# Minibinder substitutions against an HTH-type repressor of iron proteins

The target was HTH-type transcriptional repressor of iron proteins A, from Pseudomonadota.

Target sequence: MENLHLPVSQDARIRQLMEQMLAEPANKRTQAQWAQHIGMSTRSLSRTLQQQLGMSFGHWRRQLHVMLALQRLTQGVSVQSVALDLGYESASGFVTMFRKAVGKPPARYLAEKAAGGPLPSAPIAM

Starting binder: MSEFLKKFFEAFREFINGEPTEEEYKAIKKVVKKLEESNDGNAELFAIYFEILLDIIEALLKARR

Predicted structure:
Amino acid sequence: MENLHLPVSQDARIRQLMEQMLAEPANKRTQAQWAQHIGMSTRSLSRTLQQQLGMSFGHWRRQLHVMLALQRLTQGVSVQSVALDLGYESASGFVTMFRKAVGKPPARYLAEKAAGGPLPSAPIAM
Amino acid sequence: MSEFLKKFFEAFREFINGEPTEEEYKAIKKVVKKLEESNDGNAELFAIYFEILLDIIEALLKARR
């Protein structure tokens, strides 16, 4: 496949990053290693993520992991299997990450979301 | 790229902080359909991201019934 002879844009590099992290969610590359892999400096990657998303690399990676975790958990995959699929060494490490990102553990979060009928917290104007 | 990123993370943030609704499901499904019809170089990637969010919302809506 022929490439255009134009320089690779920062959008294309971020797209490559997002594609590869989605395909390899257990990949343990650091931000610096990911930056090198996609042909950016670490500082350029940090700036681009902050400008486009308003978040750090670590925050963005946690958001991606939360999304993929919720997809698998709602399909019936165990917390232990999800942790391994995302590259965490243990279920407790994954639960810690999830709680930090979402504010509550995965099982609690999903139970509260699914209970939006008879048991949700009542909305209260504050 | 930044338009799609903003749209996705706005939708994801709203999902995380709110209750799943059928209106939300339908709105995101329309976005996916538009992305699948687009020739934009980012459209395929974001269709996949939004489809993952649809899978989660659909599962939760079914659990609430």
């Amino acid at each position: 496949m022929e490439n255009l002879h134009l320089p690779v844009s920062q959008d294309a590099r971020i797209r490559q990053l997002m594609e590869q992290m989605l395909a390899e969610p257990a990949n343990k590359r650091t931000q610096a290693q990911w930056a090198q892999h996609i042909g950016m400096s670490t500082r350029s990657l940090s700036r681009t993520l902050q400008q486009q998303l308003g978040m750090s690399f670590g925050h963005w990676r946690r958001q991606l992991h939360v999304m993929l975790a919720l997809q698998r958990l709602t399909q019936g995959v165990s917390v232990q299997s999800v942790a391994l699929d995302l590259g965490y060494e243990s279920a407790s490490g994954f639960v810690t990450m999830f709680r930090k990102a979402v504010g509550k553990p995965p099982a609690r979060y999903l139970a509260e979301k699914a209970a939006g009928g008879p048991l949700p917290s009542a909305p209260i104007a504050m | 790229m930044s338009e799609f990123l903003k749209k996705f993370f706005e939708a994801f943030r709203e999902f995380i902080n709110g209750e799943p609704t059928e209106e939300e499901y339908k709105a995101i499904k329309k976005v996916v359909k538009k992305l699948e019809e687009s020739n934009d170089g980012n459209a395929e990637l974001f269709a996949i991201y939004f489809e993952i969010l649809l899978d989660i919302i659909e599962a939760l809506l079914k659990a609430r019934r």

None of these binders was made or assayed; all structures and outcomes were computed.

## 1. Binder positions 2 and 19

The first variant changed serine 2 to arginine in helix 1 and glutamate 19 to glutamine in the following loop. The serine had rested against target Gln52, while the glutamate grazed target Lys113 and Gly116.

Predicted affinity rose, and this variant became the incumbent. Arg2 hydrogen-bonded to the backbone of target Gln51, and Gln19 to that of target Glu112. Both new side chains can donate to backbone carbonyls, and either may have helped.

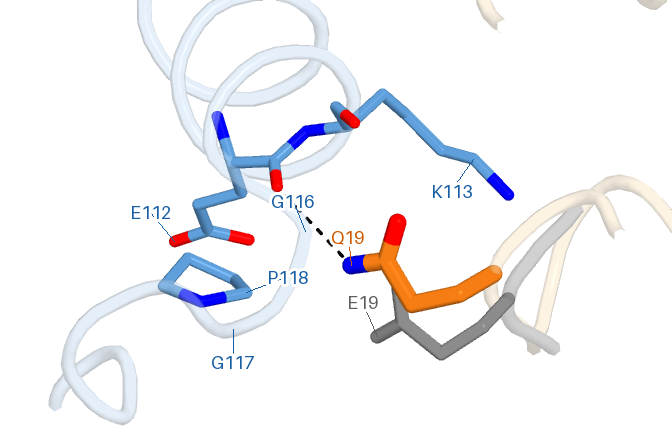
Glutamate 19 (gray) to glutamine (orange), with target residues in blue, including Glu112, Lys113 and Gly116. These views use one predicted model apiece and draw its polar contacts as dashes; the discussion ignores those that don't recur across predictions.

## 2. Binder positions 1, 55 and 64

N-terminal methionine 1 to leucine accompanied aspartate 55 to asparagine and arginine 64 to methionine in helix 3. On the target, the methionine had covered Asp11, Ile14, Arg15 and Gln52, the aspartate had bonded to Gln71, and the arginine to the Lys113 backbone.

Computed binding went down. Leu1 kept only target Asp11 and Ile14, Asn55 had no stable partner, and Met64 lay against target Ala114. Lost packing and hydrogen bonds probably shared the blame.

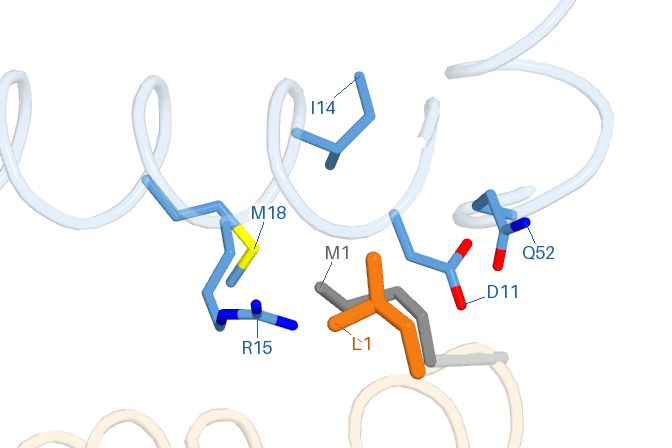
Methionine 1 to leucine, with target Asp11, Ile14, Arg15 and Gln52.

## 3. Binder positions 5, 41 and 55

Leucine 5 to phenylalanine in helix 1 joined glycine 41 to proline and aspartate 55 to glutamine in helix 3. The leucine had contacted target Met18, Gln52 and Leu53, the glycine had skimmed Arg15, and the aspartate had bonded to Gln71.

The combination was predicted to be beneficial and became the incumbent. Phe5 extended to target Met55 and Trp60, Pro41 pressed on target Arg15, and Gln55 preserved the hydrogen bond. Fuller coverage of a hydrophobic patch was a plausible cause, though no substitution was isolated.

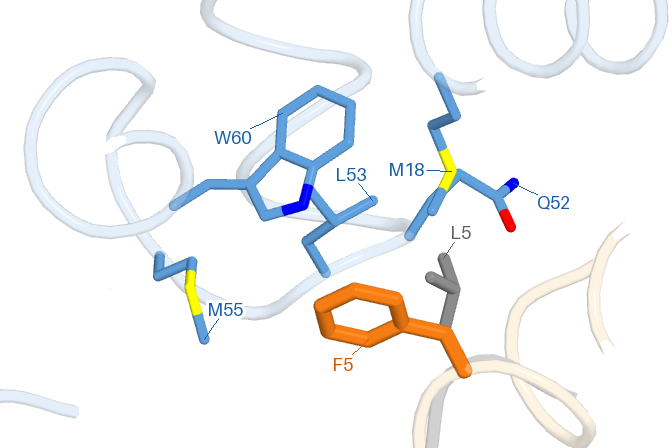
Leucine 5 to phenylalanine, with target Met18, Leu53, Met55 and Trp60.

## 4. Binder positions 13, 20 and 52

This variant changed arginine 13 to valine in helix 1, proline 20 to glutamate in the loop, and isoleucine 52 to serine in helix 3. Their target partners had been Met126, Lys113, and the Leu22, Met67 and Gln71 surface, respectively.

Predicted affinity fell sharply. The binder shifted, Val13 lost contact, and Ser52 only brushed target Leu22. Glu20 formed a salt bridge with target Lys113, which apparently could not repay the lost packing.

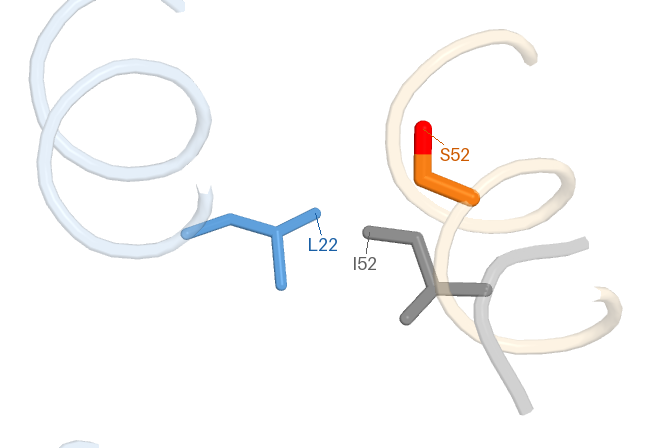
Isoleucine 52 to serine near target Leu22, with the old binder laid onto the new pose.

## 5. Binder positions 5, 45 and 56

Phenylalanine 5 to isoleucine came with leucine 45 to glycine and isoleucine 56 to threonine, both in helix 3. The phenylalanine had occupied its hydrophobic patch, the leucine had touched target Arg15, Met18 and Glu19, and the isoleucine target Met67, Leu70 and Gln71.

The set was predicted to be strongly deleterious. Ile5 lost target Met55 and Trp60, Gly45 made little contact, and Thr56 lost target Met67. Smaller side chains probably left gaps, and glycine may also have weakened the helix.

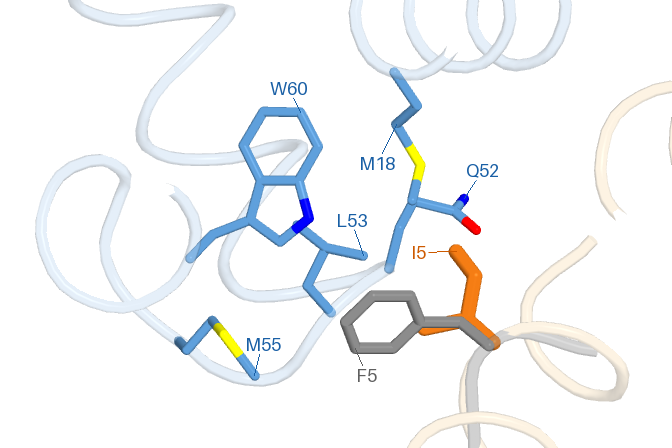
Phenylalanine 5 to isoleucine, with target Met18, Leu53, Met55 and Trp60.

## 6. Binder positions 31 and 42

Valine 31 to lysine in helix 2 was paired with asparagine 42 to aspartate in helix 3. The valine had no lasting target contact; the asparagine had hydrogen-bonded to target Asp11 and Arg15.

The pair was predicted to be neutral and was not kept. Lys31 stayed clear of the target. Asp42 formed a salt bridge with target Arg15 but approached Asp11, so attraction and repulsion may have cancelled.

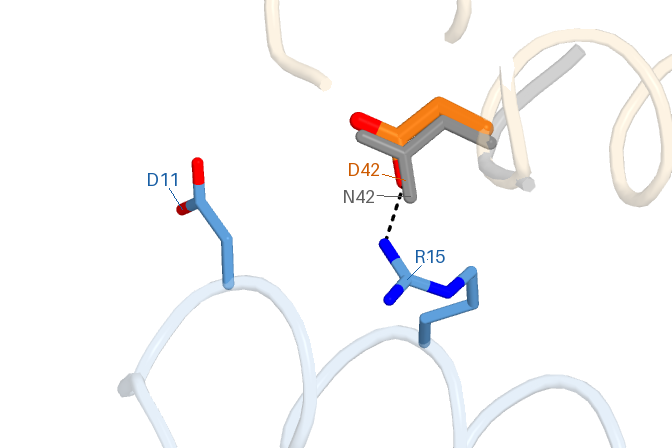
Asparagine 42 to aspartate, with target Asp11 and Arg15.

## 7. Binder positions 41 and 45

Early in helix 3, the substitutions were proline 41 to asparagine and leucine 45 to threonine. Both original residues had touched target Arg15, and the leucine also Met18 and Glu19.

Computed binding hardly moved, and the incumbent stayed. Both replacements retained these partners, and Thr45 added a hydrogen bond to target Glu19. This partly charged surface seemed to accept polar side chains that still packed.

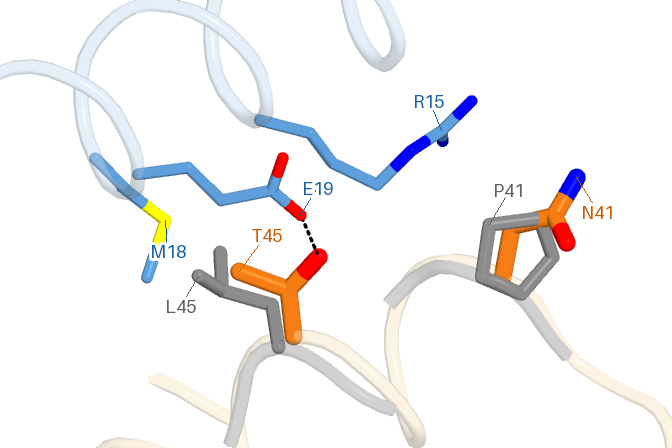
Leucine 45 to threonine and proline 41 to asparagine, with target Arg15, Met18 and Glu19.

## 8. Binder positions 2, 15 and 17

Helix 1 received arginine 2 to glutamate, phenylalanine 15 to tyrosine and asparagine 17 to valine. The arginine and phenylalanine had made packing contacts and backbone hydrogen bonds with target Gln52 and Lys113, respectively; the asparagine had touched target Pro123.

Computed binding went down steeply. Glu2 packed without the hydrogen bond, Tyr15 disengaged, and Val17 merely grazed target Lys113. Binder Phe5 also lost target Met55 and Trp60, suggesting disturbance at both ends of the helix.

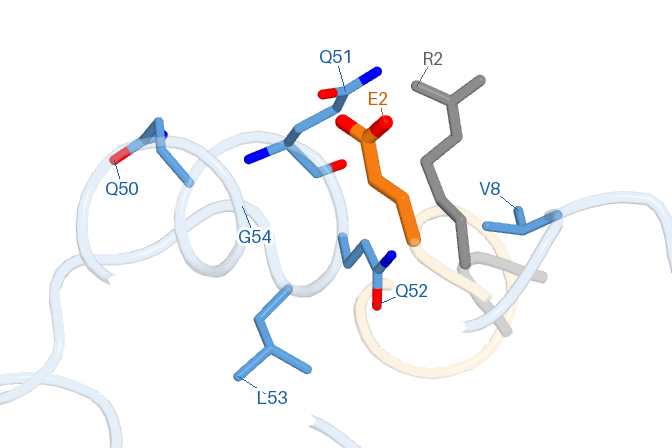
Arginine 2 to glutamate, with target Gln51, Gln52 and Leu53.

## 9. Binder positions 19, 49 and 59

Glutamine 19 to arginine in the loop joined tyrosine 49 to tryptophan and alanine 59 to leucine in helix 3. On the target, the glutamine had bonded to the Glu112 and Gly117 backbones, and the alanine had touched Thr74. The tyrosine had bonded to the Met18 backbone amid Leu22, Leu64 and Met67.

These substitutions were predicted to be harmful. Arg19 lost its bonds, while Leu59 added target Gln75. Trp49 gained target Trp60 but gave up Leu22 and the hydrogen bond, so tyrosine's shape and hydroxyl may have fitted better.

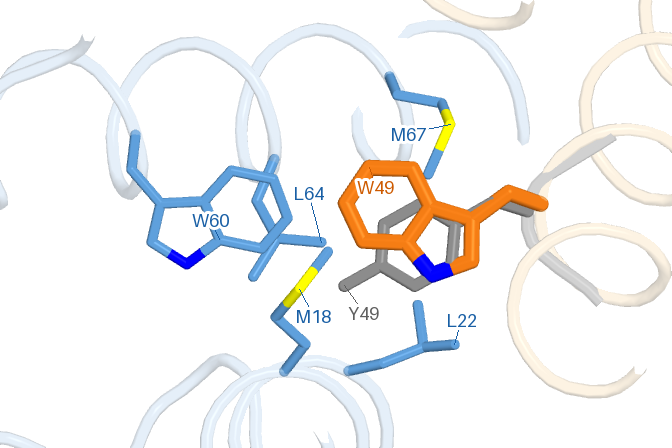
Tyrosine 49 to tryptophan, with target Met18, Leu22, Trp60 and Met67.

## 10. Binder positions 16 and 60

Isoleucine 16 to tryptophan in helix 1 accompanied leucine 60 to tyrosine in helix 3. The isoleucine's backbone had bonded to target Tyr109, and the leucine had contacted target Thr74 and Lys113.

Predicted affinity fell a long way. Trp16 spread across target Leu70, Val102, Tyr109, Pro123 and Ile124 but lost the backbone bond, and Tyr60 lost target Thr74. The extra bulk may have displaced the binder's loop, where Gln19 and Pro20 left target Lys113.

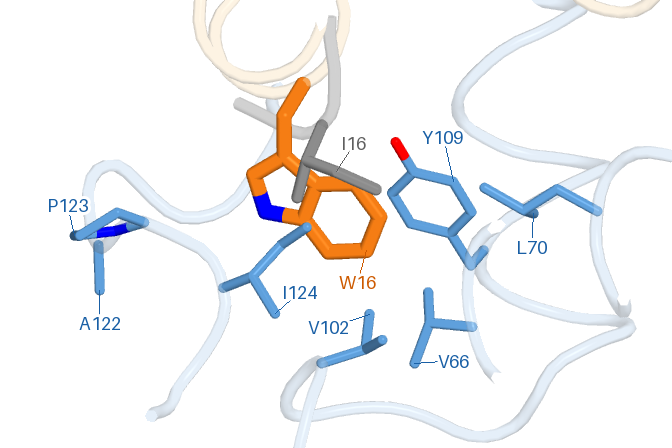
Isoleucine 16 to tryptophan, with target Leu70, Val102, Tyr109 and Ile124.

## 11. Binder positions 16 and 19

Here isoleucine 16 to leucine was combined with glutamine 19 to glutamate. The old residues had bonded to target Tyr109 and to the target's Glu112 and Gly117 backbones, respectively.

The pair was predicted to be harmless but was not adopted. Leu16 kept its backbone bond and added another to target Lys113. Glu19 nearly lost contact, suggesting that the glutamine's bonds were dispensable or compensated.

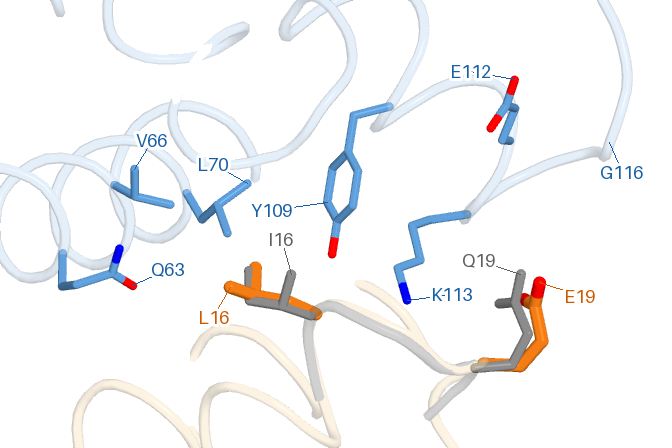
Isoleucine 16 to leucine and glutamine 19 to glutamate, with target Tyr109, Glu112 and Lys113.

## 12. Binder positions 2, 16 and 56

The substitutions were arginine 2 to histidine, isoleucine 16 to serine and isoleucine 56 to methionine. The first two positions had bonded through their backbones to target Gln52 and Tyr109; the third had packed against target Met67, Leu70 and Gln71.

The result was predicted to be highly deleterious. His2 and Ser16 kept backbone bonds, while Met56 traded target Met67 for Thr74. That trade may have hurt, but the contacts did not explain so large a decline.

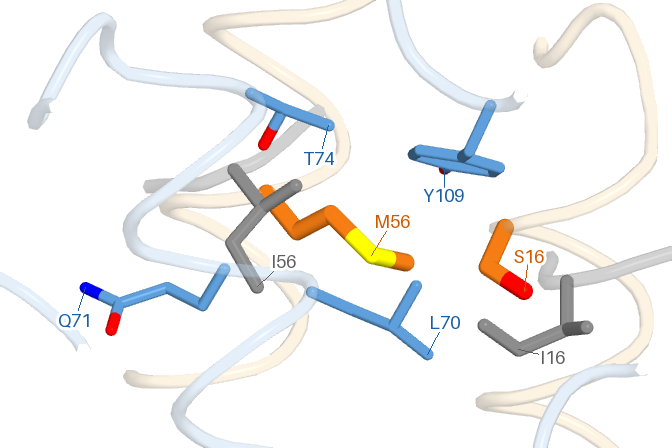
Isoleucine 16 to serine and isoleucine 56 to methionine near target Leu70, Gln71, Thr74 and Tyr109, with the old binder laid onto the new pose.

## 13. Binder positions 8 and 15

Phenylalanine 8 to tryptophan and phenylalanine 15 to lysine both lay in helix 1, where the original rings had touched target Met67 and Lys113, respectively.

Computed binding went far down. The binder moved, with Trp8 still on target Met67 but Lys15 out of contact. Like tyrosine earlier, lysine may have been too polar for this position, and it also risked repelling target Lys113.

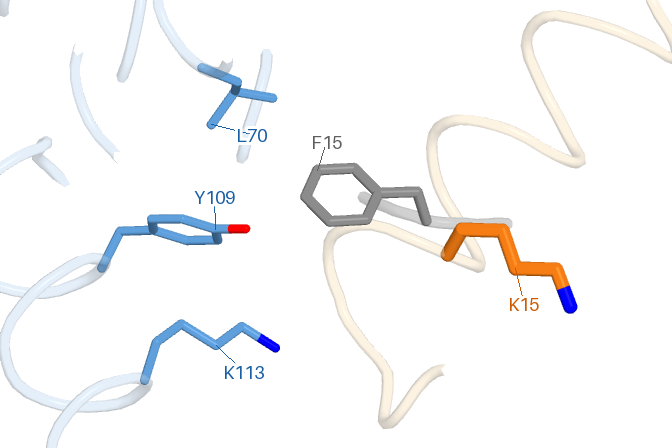
Phenylalanine 15 to lysine, with target Leu70, Tyr109 and Lys113.

## 14. Binder positions 16 and 64

Isoleucine 16 to leucine returned with arginine 64 to glutamine, near the C-terminus. The isoleucine's backbone had bonded to target Tyr109, and the arginine had leaned on target Ala114.

Predicted affinity was essentially unchanged, leaving the incumbent in place. Both contacts survived, and Gln64 added a bond to the target's Lys113 backbone. Arginine's charge therefore appeared unnecessary here.

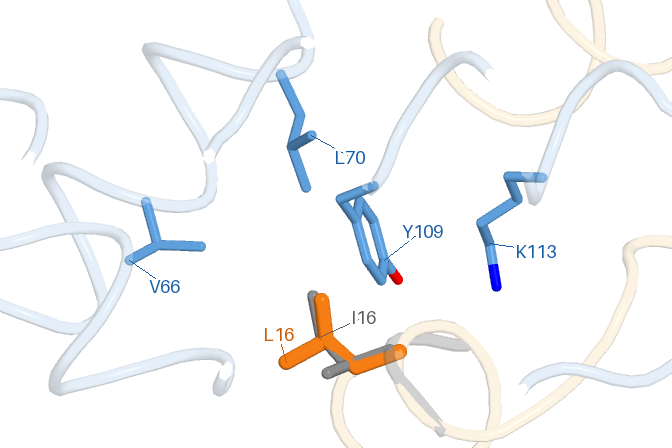
Isoleucine 16 to leucine, with target Val66, Leu70, Tyr109 and Lys113.

## 15. Binder positions 19 and 56

Glutamine 19 to asparagine accompanied isoleucine 56 to lysine. The glutamine had engaged target Glu112, Lys113, Gly116 and Gly117, and the isoleucine target Met67, Leu70 and Gln71.

The pair was predicted to be severely harmful. No reliable bound arrangement emerged, so the new contacts were unknown. Since position 19 had tolerated glutamate, a charge against the largely hydrophobic site at position 56 was the likelier cause.

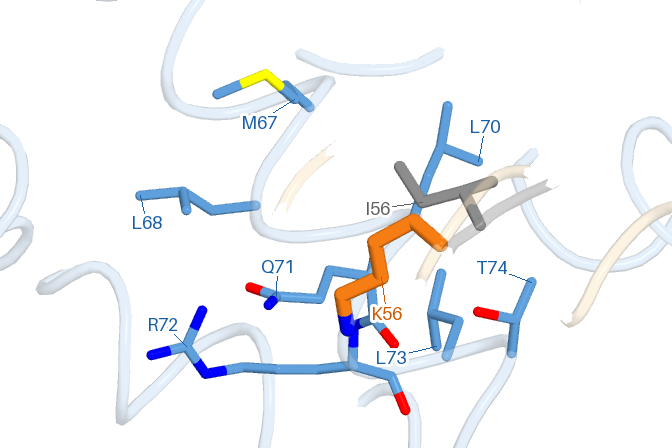
Isoleucine 56 to lysine near target Met67, Leu70 and Gln71, with the variant laid onto the earlier design's pose.

## 16. Binder positions 1, 5 and 56

This variant combined methionine 1 to isoleucine, phenylalanine 5 to tryptophan and isoleucine 56 to phenylalanine. On the target, the methionine had covered Ile14, Arg15, Met18 and Gln52; the phenylalanine Met18, Leu53, Met55 and Trp60; and the isoleucine Met67, Leu70 and Gln71.

Predicted affinity fell markedly. Ile1 retained only target Gln52, Trp5 lost target Met55 and Trp60, and Phe56 left target Met67 and Gln71 for Thr74 and Tyr109. Hydrophobicity without the matching shape seemed insufficient.

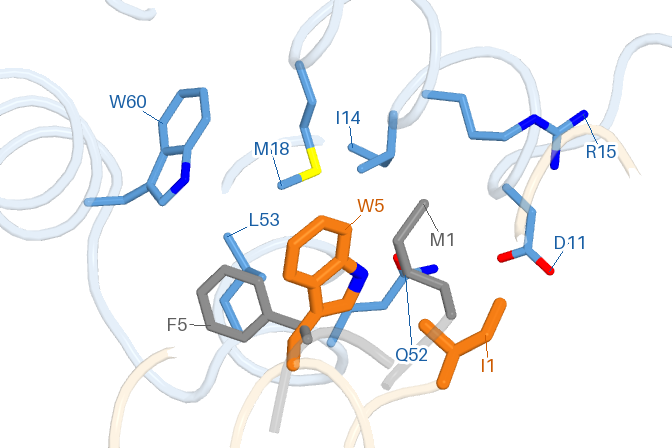
Phenylalanine 5 to tryptophan and methionine 1 to isoleucine, with target Ile14, Met18, Leu53 and Trp60.

## 17. Binder positions 18, 63 and 64

Glycine 18 to aspartate in the loop joined alanine 63 to leucine and arginine 64 to histidine in helix 3. The glycine's backbone had bonded to target Lys113, the alanine had grazed target Ala114, and the arginine had packed against it.

Computed binding went down substantially. Asp18 kept the bond, Leu63 settled on target Ala114, and His64 moved to target Gly116. These contacts offered little explanation, though replacing glycine may have strained the loop.

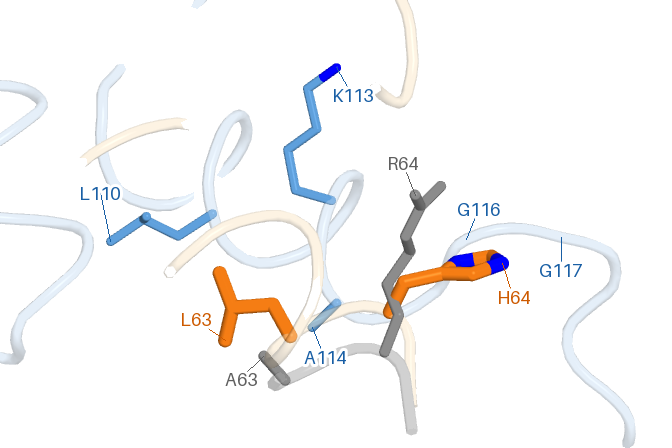
Arginine 64 to histidine and alanine 63 to leucine, with target Lys113, Ala114 and Gly116.

## The final design and the target's preferences

Variant 3 was the best overall, with a confidently modelled interface and higher predicted affinity than the start. It carried Arg2 and Gln19 from variant 1, plus Phe5, Pro41 and Gln55.

Final binder: MREFFKKFFEAFREFINGQPTEEEYKAIKKVVKKLEESNDPNAELFAIYFEILLQIIEALLKARR

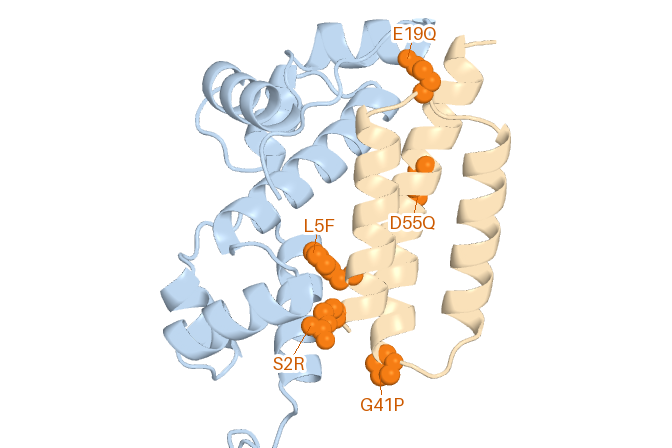
The final complex, with the target pale blue, the binder pale orange, and side chains differing from the start as orange spheres.

Because substitutions came in groups, single-position preferences remained inferences. The predictions favored a fitted hydrophobic interface along binder helices 1 and 3. Phe5 covered the patch around target Trp60, while Phe8, Phe12, Tyr49, Ile52 and Ile56 converged on target Met67. Phe15 and Leu60 lay against target Lys113.

At the edges, they favored flexible Met1, Arg2 near target Gln52, and a hydrogen-bonding partner for target Gln71 at binder position 55. Binder position 16 accepted isoleucine or leucine, and positions 19, 41, 42, 45 and 64 tolerated certain polar replacements.

The predictions argued against shrinking binder residue 52, placing tryptophan at 5, 16 or 49, and replacing Phe15 or Ile56. Added bulk or a new salt bridge did not appear to compensate for disturbing the hydrophobic fit.